Biochemist: How does a small protein cover a greasy helical surface fringed with lysine and arginine? That is the problem posed by the bacterial TrpR-like protein YerC/YecD.

Target: MVHISKNKVAEPVQEKLFKELTDLFVANTNTAGYSKLLFELLSKTERIMLAKRVGIIGALLNEYSAYEISQLFKVSTSTVIRIETQMQQGGFDYITTIFKKKKARANFLHILETMVTLGFPGVANKRVRAKVQRDMHAWKAGG

Starting minibinder: DDDDDDDDDEDAIFIAIFFAFFVADLLEENKDDPEAREKALKLLESIAKLMKPEDGDELLHYFKSAFFPD

Computed backbone of the complex, before any changes:
């Protein structure tokens, strides 16, 4: 049984590295700086993975099903279910507070509506398209 | 009053930046499709309009130089 040796070494190093990363973001004061940092620090694949994860979280919070989300972001339903499970365990509490703000939710719904209106092949599903348009219409009508 | 409208939406810009990365995925997946490339540009422009003008212009410039050399 060597559980202690593996966890001890990994966690202190991870926490220090994570603090150094967040300090870089805190030093930035504008969107251009954040964009440059993300493009320099992350590979293309990593940026896409993060973008899809954020989109999946936002869609789950707006009551989209795993099937609908898989159509919107070209991910497997098992990927969506794993993120939903992690969310139910408190894994995304901070991001959840962001998505519950009025303007952030409006921006999210607007982006989804634009995607389906432009007719990208992955979001051509008529039922998903109708749901996105209905949700944005309801938001505009009453918030 | 109007204070909420002006200042508190940096969190909303955070979401827009991550959706810009989704545009990068769409461009790569459809790099040989001029129609899809045009749709990706329109989506990027819509995302940029959710930001302050100077931030949106910088986002567009960054993505255009990287993915739309024309």

Structural biologist: It needs to match both hydrophobic shape and charge. Every structure and effect on binding here comes from computation, not experiment. Each variant is compared with the template, the best design so far.

Biochemist: What about D to E at position 9 and D to I at position 25 of the binder?

Structural biologist: The pair is predicted to be tolerated, and the template stays. E9 preserves the salt bridge to target K103. I25 still touches target I48 but cannot bridge to K52.

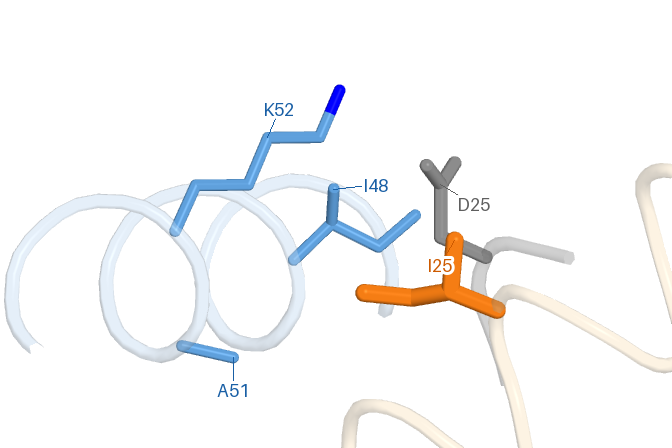
D to I at position 25 near target I48, A51 and K52, with old side chains gray, new ones orange and target residues blue. In every panel, a dashed line is a polar contact in that particular model; only those that persist from model to model count as bonds in the text.

Biochemist: A to L at position 16, F to I at 18, and E to Q at 58?

Structural biologist: Predicted affinity rises sharply, making this the template. In the second helix, I18 retains the hydrophobic contacts with target L50, A51 and V54, while L16 only grazes N107 and I111. Q58 adds hydrogen bonds to the backbone of target T31 and A32, plausibly because an amide can donate them. Credit cannot be divided.

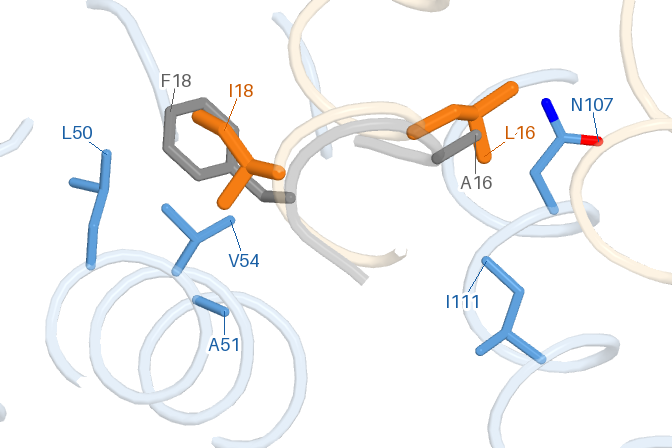
F to I at position 18 and A to L at 16, with target L50, A51, V54, N107 and I111.

Biochemist: I to Y at position 17, S to H at 46, and M to L at 51?

Structural biologist: These are predicted to be very damaging. Y17 gains a hydrogen bond to target T31, but L51 loses touch with that residue. H46 keeps serine's hydrogen bond to target T114 and loses the one to H110. The larger rings may fit poorly.

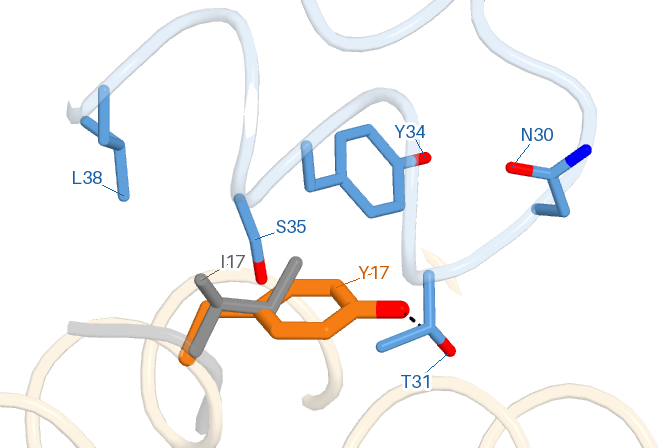
I to Y at position 17 beside target T31, Y34 and S35.

Biochemist: A to I at position 12 and Y to F at 62?

Structural biologist: This is expected to enhance affinity, and both edits enter the template. I12 reaches target K101 and A104, where alanine has no steady contact. F62 keeps target S35 and K36 and trades A32 for F39. Added nonpolar contact at either site could explain the gain.

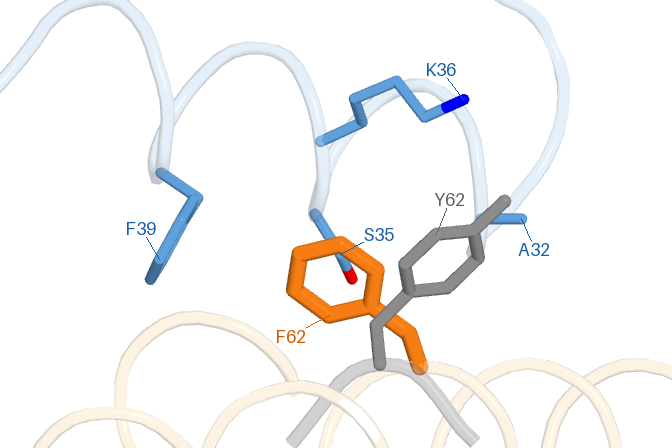
Y to F at position 62 with target A32, S35, K36 and F39.

Biochemist: D to E at position 6, D to M at 25, and L to T at 50?

Structural biologist: Predicted affinity falls. Position 6 remains off the interface, and M25 adds contact with target K52. T50 hydrogen-bonds to target N107 but gives up leucine's contacts with H110 and I111, possibly a poor exchange.

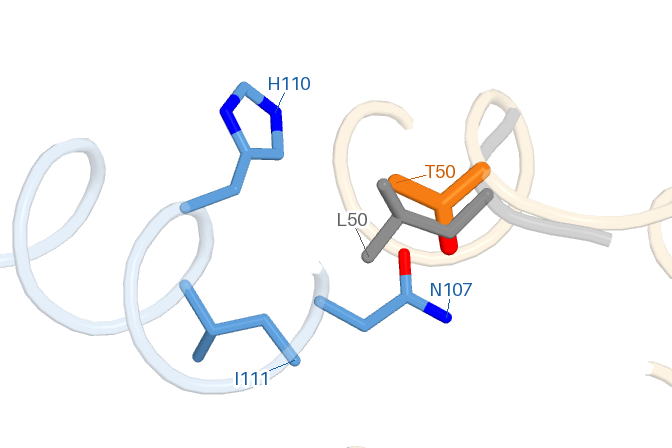
L to T at position 50 near target N107, H110 and I111.

Biochemist: I to V at position 15 and L to K at 26?

Structural biologist: Together they are predicted to be harmful. The shorter V15 loosens contact with target V54. K26 keeps target F120 but loses M115, and its charge may be unwelcome there.

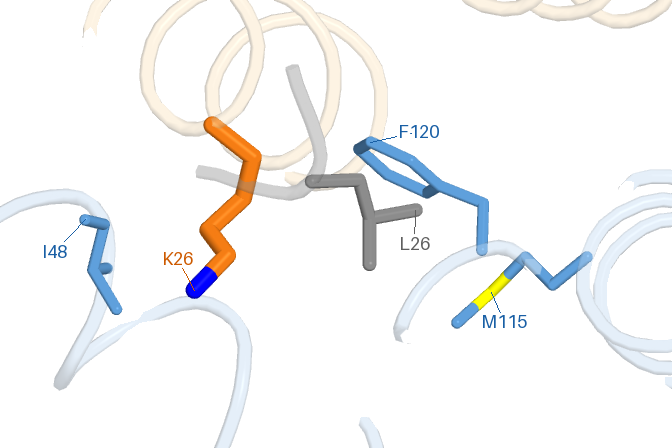
L to K at position 26 with target I48, M115 and F120.

Biochemist: L to P at position 26, A to Y at 36, and L to I at 43?

Structural biologist: They are predicted to be harmless, leaving the template unchanged. P26 loses target M115 and F120, but Y36 settles against F120 and I43 adds L118 and F120, perhaps compensating.

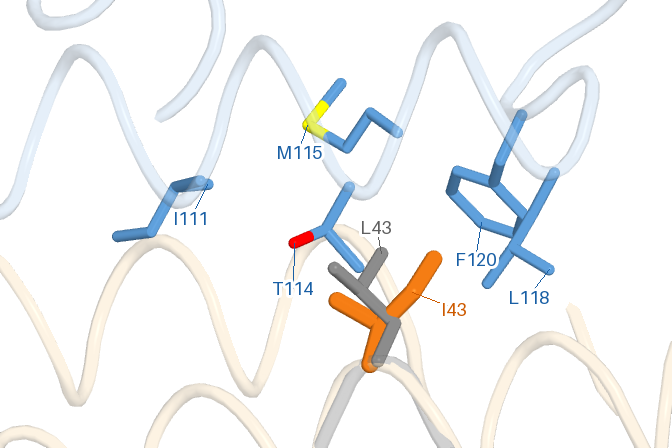
L to I at position 43 among target T114, M115, L118 and F120.

Biochemist: D to Y at position 6, F to D at 22, and N to Y at 30?

Structural biologist: The variant is expected to reduce affinity. Y6 finds no partner, and Y30 shifts from target F120 to P121. F22 spans target A51, K52, F73 and M115, whereas D22 keeps only A51. A short carboxylate probably cannot fill the ring's place.

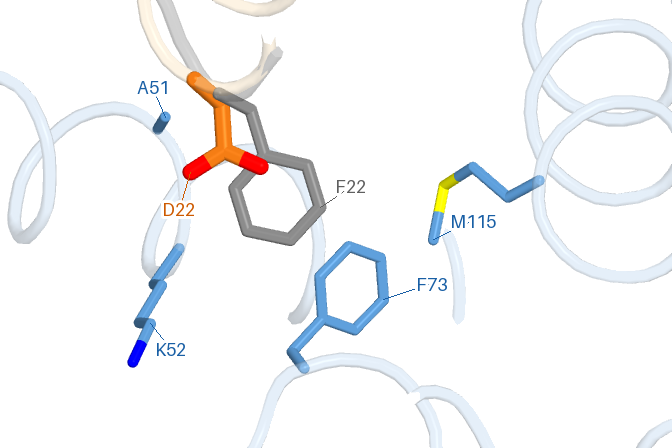
F to D at position 22 with target A51, K52, F73 and M115.

Biochemist: K to E at position 39 and L to K at 50?

Structural biologist: That combination is predicted to be damaging. E39 keeps target L118 but loses F120. K50 retains leucine's partners and adds a hydrogen bond to target H110, though placing a charge beside I111 may cost more.

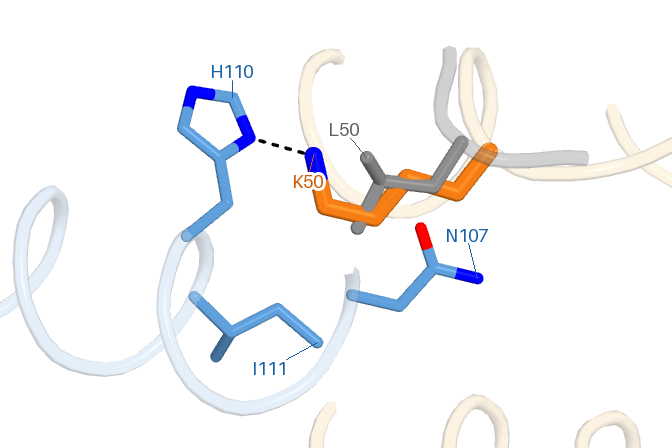
L to K at position 50 beside target N107, H110 and I111.

Biochemist: D to M at position 25 and K to F at 39?

Structural biologist: Here predicted affinity falls. M25 touches target I48 as aspartate does, and F39 of the binder adds target M115 to L118 and F120. These contacts do not explain the decline.

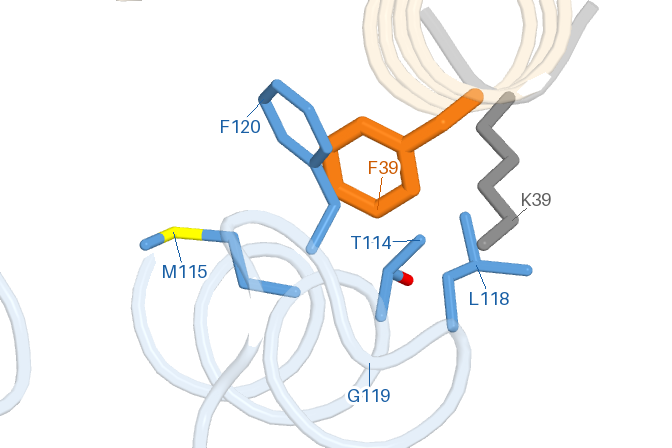
K to F at position 39 near target M115, L118 and F120.

Biochemist: D to E at position 7 and L to V at 43?

Structural biologist: The pair is predicted to be advantageous and becomes the template. Position 7 has no steady partner either way. V43 keeps target M115 and releases T114, while binder L26 gains target I48 and binder N30 gains P121. The smaller valine may let its neighbours settle closer.

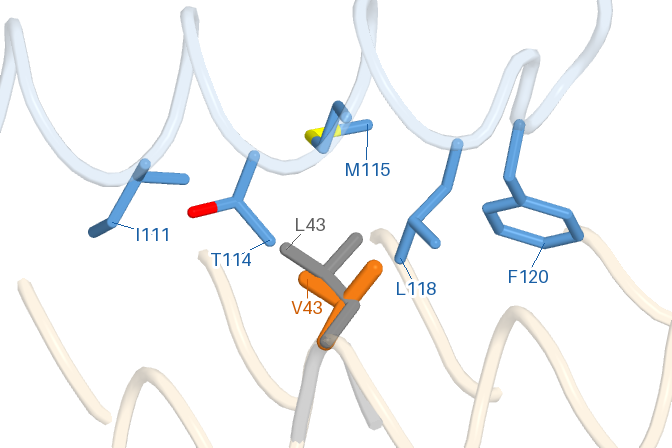
L to V at position 43 with target I111, T114 and M115.

Biochemist: D to F at position 6 and L to F at 50?

Structural biologist: These are expected to reduce affinity. F6 weakens the contact with target K103. F50 loses target I111, as does binder F19, suggesting that the ring fits less well than leucine.

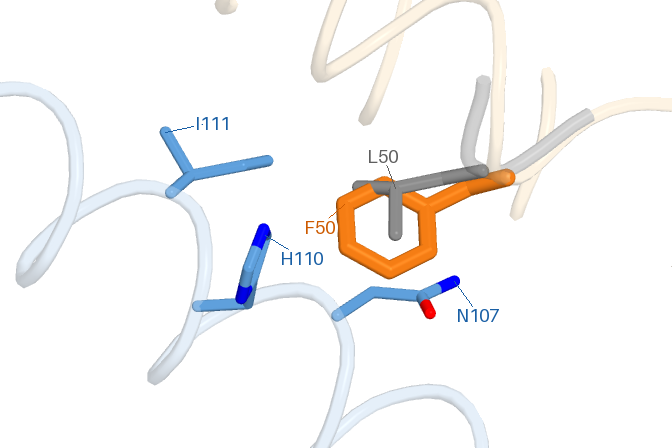
L to F at position 50 near target N107, H110 and I111.

Biochemist: F to Q at position 19 and D to P at 55?

Structural biologist: The change is predicted to be harmful. F19 nestles among target V54, G55, F108 and I111, while polar Q19 merely brushes the last two. P55 loses the hydrogen bond to target T31. Either loss could matter.

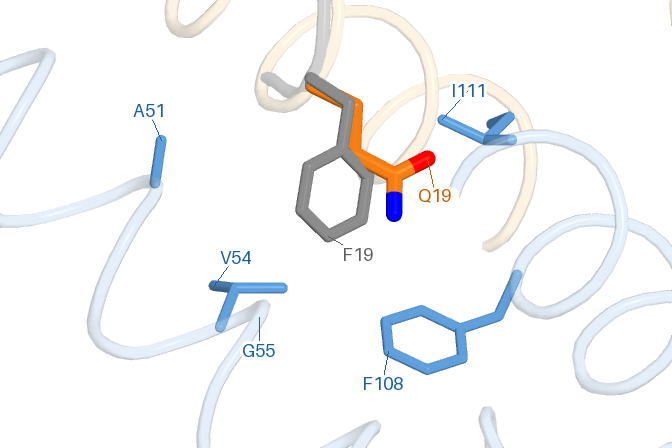
F to Q at position 19 among target V54, G55, F108 and I111.

Biochemist: D to E at position 8, H to S at 61, and F to Y at 63?

Structural biologist: Predicted affinity falls steeply. Positions 8 and 61 lack steady contacts before and after, and position 63 only skims target S35, plus F39 as tyrosine. Binder F19 loses target V54, but the edited residues' contacts leave the drop unexplained.

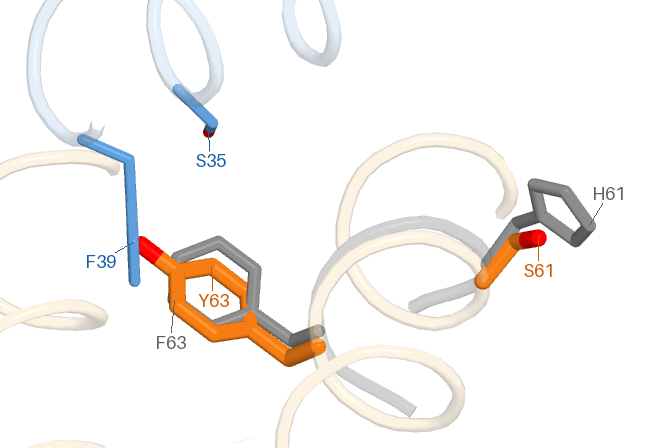
F to Y at position 63 and H to S at 61, with target S35 and F39.

Biochemist: D to Q at position 9, with F to Q at 19 and D to P at 55 again?

Structural biologist: This too is predicted to be damaging. Q9 replaces the salt bridge to target K101 with a hydrogen bond, and the losses at 19 and 55 recur.

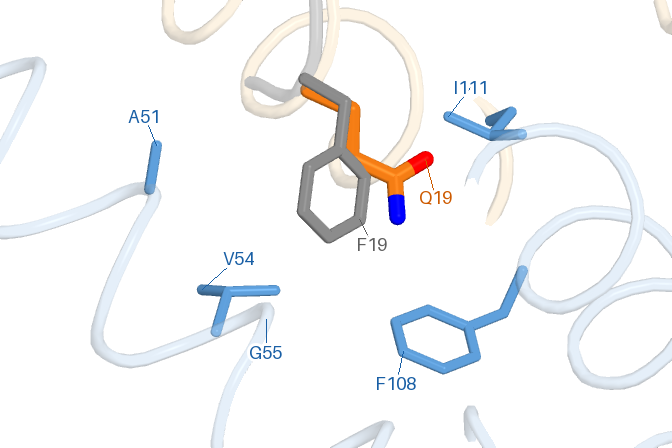
F to Q at position 19 with target A51, V54, F108 and I111.

Biochemist: D to E at position 8, F to Y at 63, and F to Y at 67?

Structural biologist: Those are expected to reduce affinity greatly. E8 has no steady partner. Y63 now meets target F39, while Y67 loses it. The added hydroxyls may disturb how the binder's last helix sits.

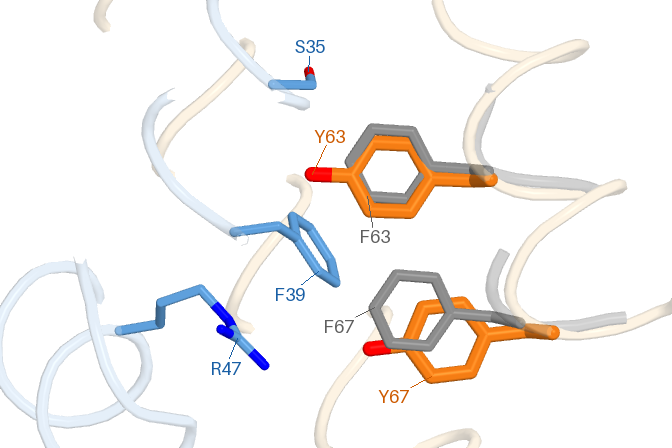
F to Y at positions 67 and 63 near target S35, F39 and R47.

Biochemist: D to E at position 8 and D to Q at 9?

Structural biologist: Predicted affinity falls, so the template stands. E8 gains contact with target K101 and K103, but neutral Q9 forfeits the K101 salt bridge, and binder D11 loses its hydrogen bond to target Y94. Those polar losses may outweigh the gain.

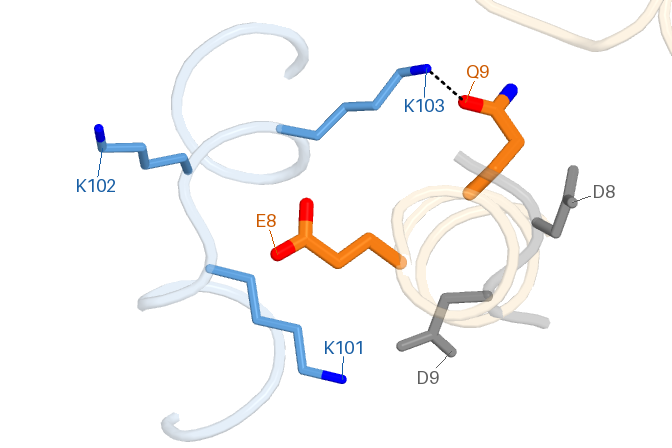
D to E at position 8 and D to Q at 9 near target K101, K102 and K103, with the old binder overlaid on the new pose.

Biochemist: Which design comes out best?

Structural biologist: The template carrying E7, I12, L16, I18, V43, Q58 and F62, predicted to bind far better than the start.

Final minibinder: DDDDDDEDDEDIIFILIIFAFFVADLLEENKDDPEAREKALKVLESIAKLMKPEDGDQLLHFFKSAFFPD

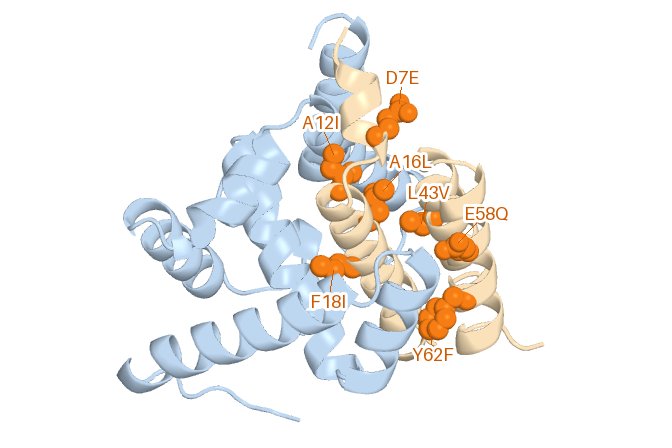
The final complex, with target pale blue, binder pale orange and side chains that differ from the start as orange spheres.

Biochemist: What does this target want from a binder?

Structural biologist: The predictions favor a hydrophobic second helix, with aliphatic I12, I15 and I18 and aromatic F19, F21 and F22 covering the target's nonpolar surface. On the third helix, they favor compact V43 against target M115, L50 against I111, and small, polar S46 bonding to H110 and T114. On the fourth, F62 and F67 meet target F39, while D55 and Q58 hydrogen-bond around T31. At the rim, acidic D9, D25 and E28 pair with target K101, R47 and K44, although position 25 appears to tolerate isoleucine.

They disfavor variants with polar residues at 19 or 22, replacements for L50 or K39, or tyrosine at 63. Those edits always come with others, so individual blame remains an inference.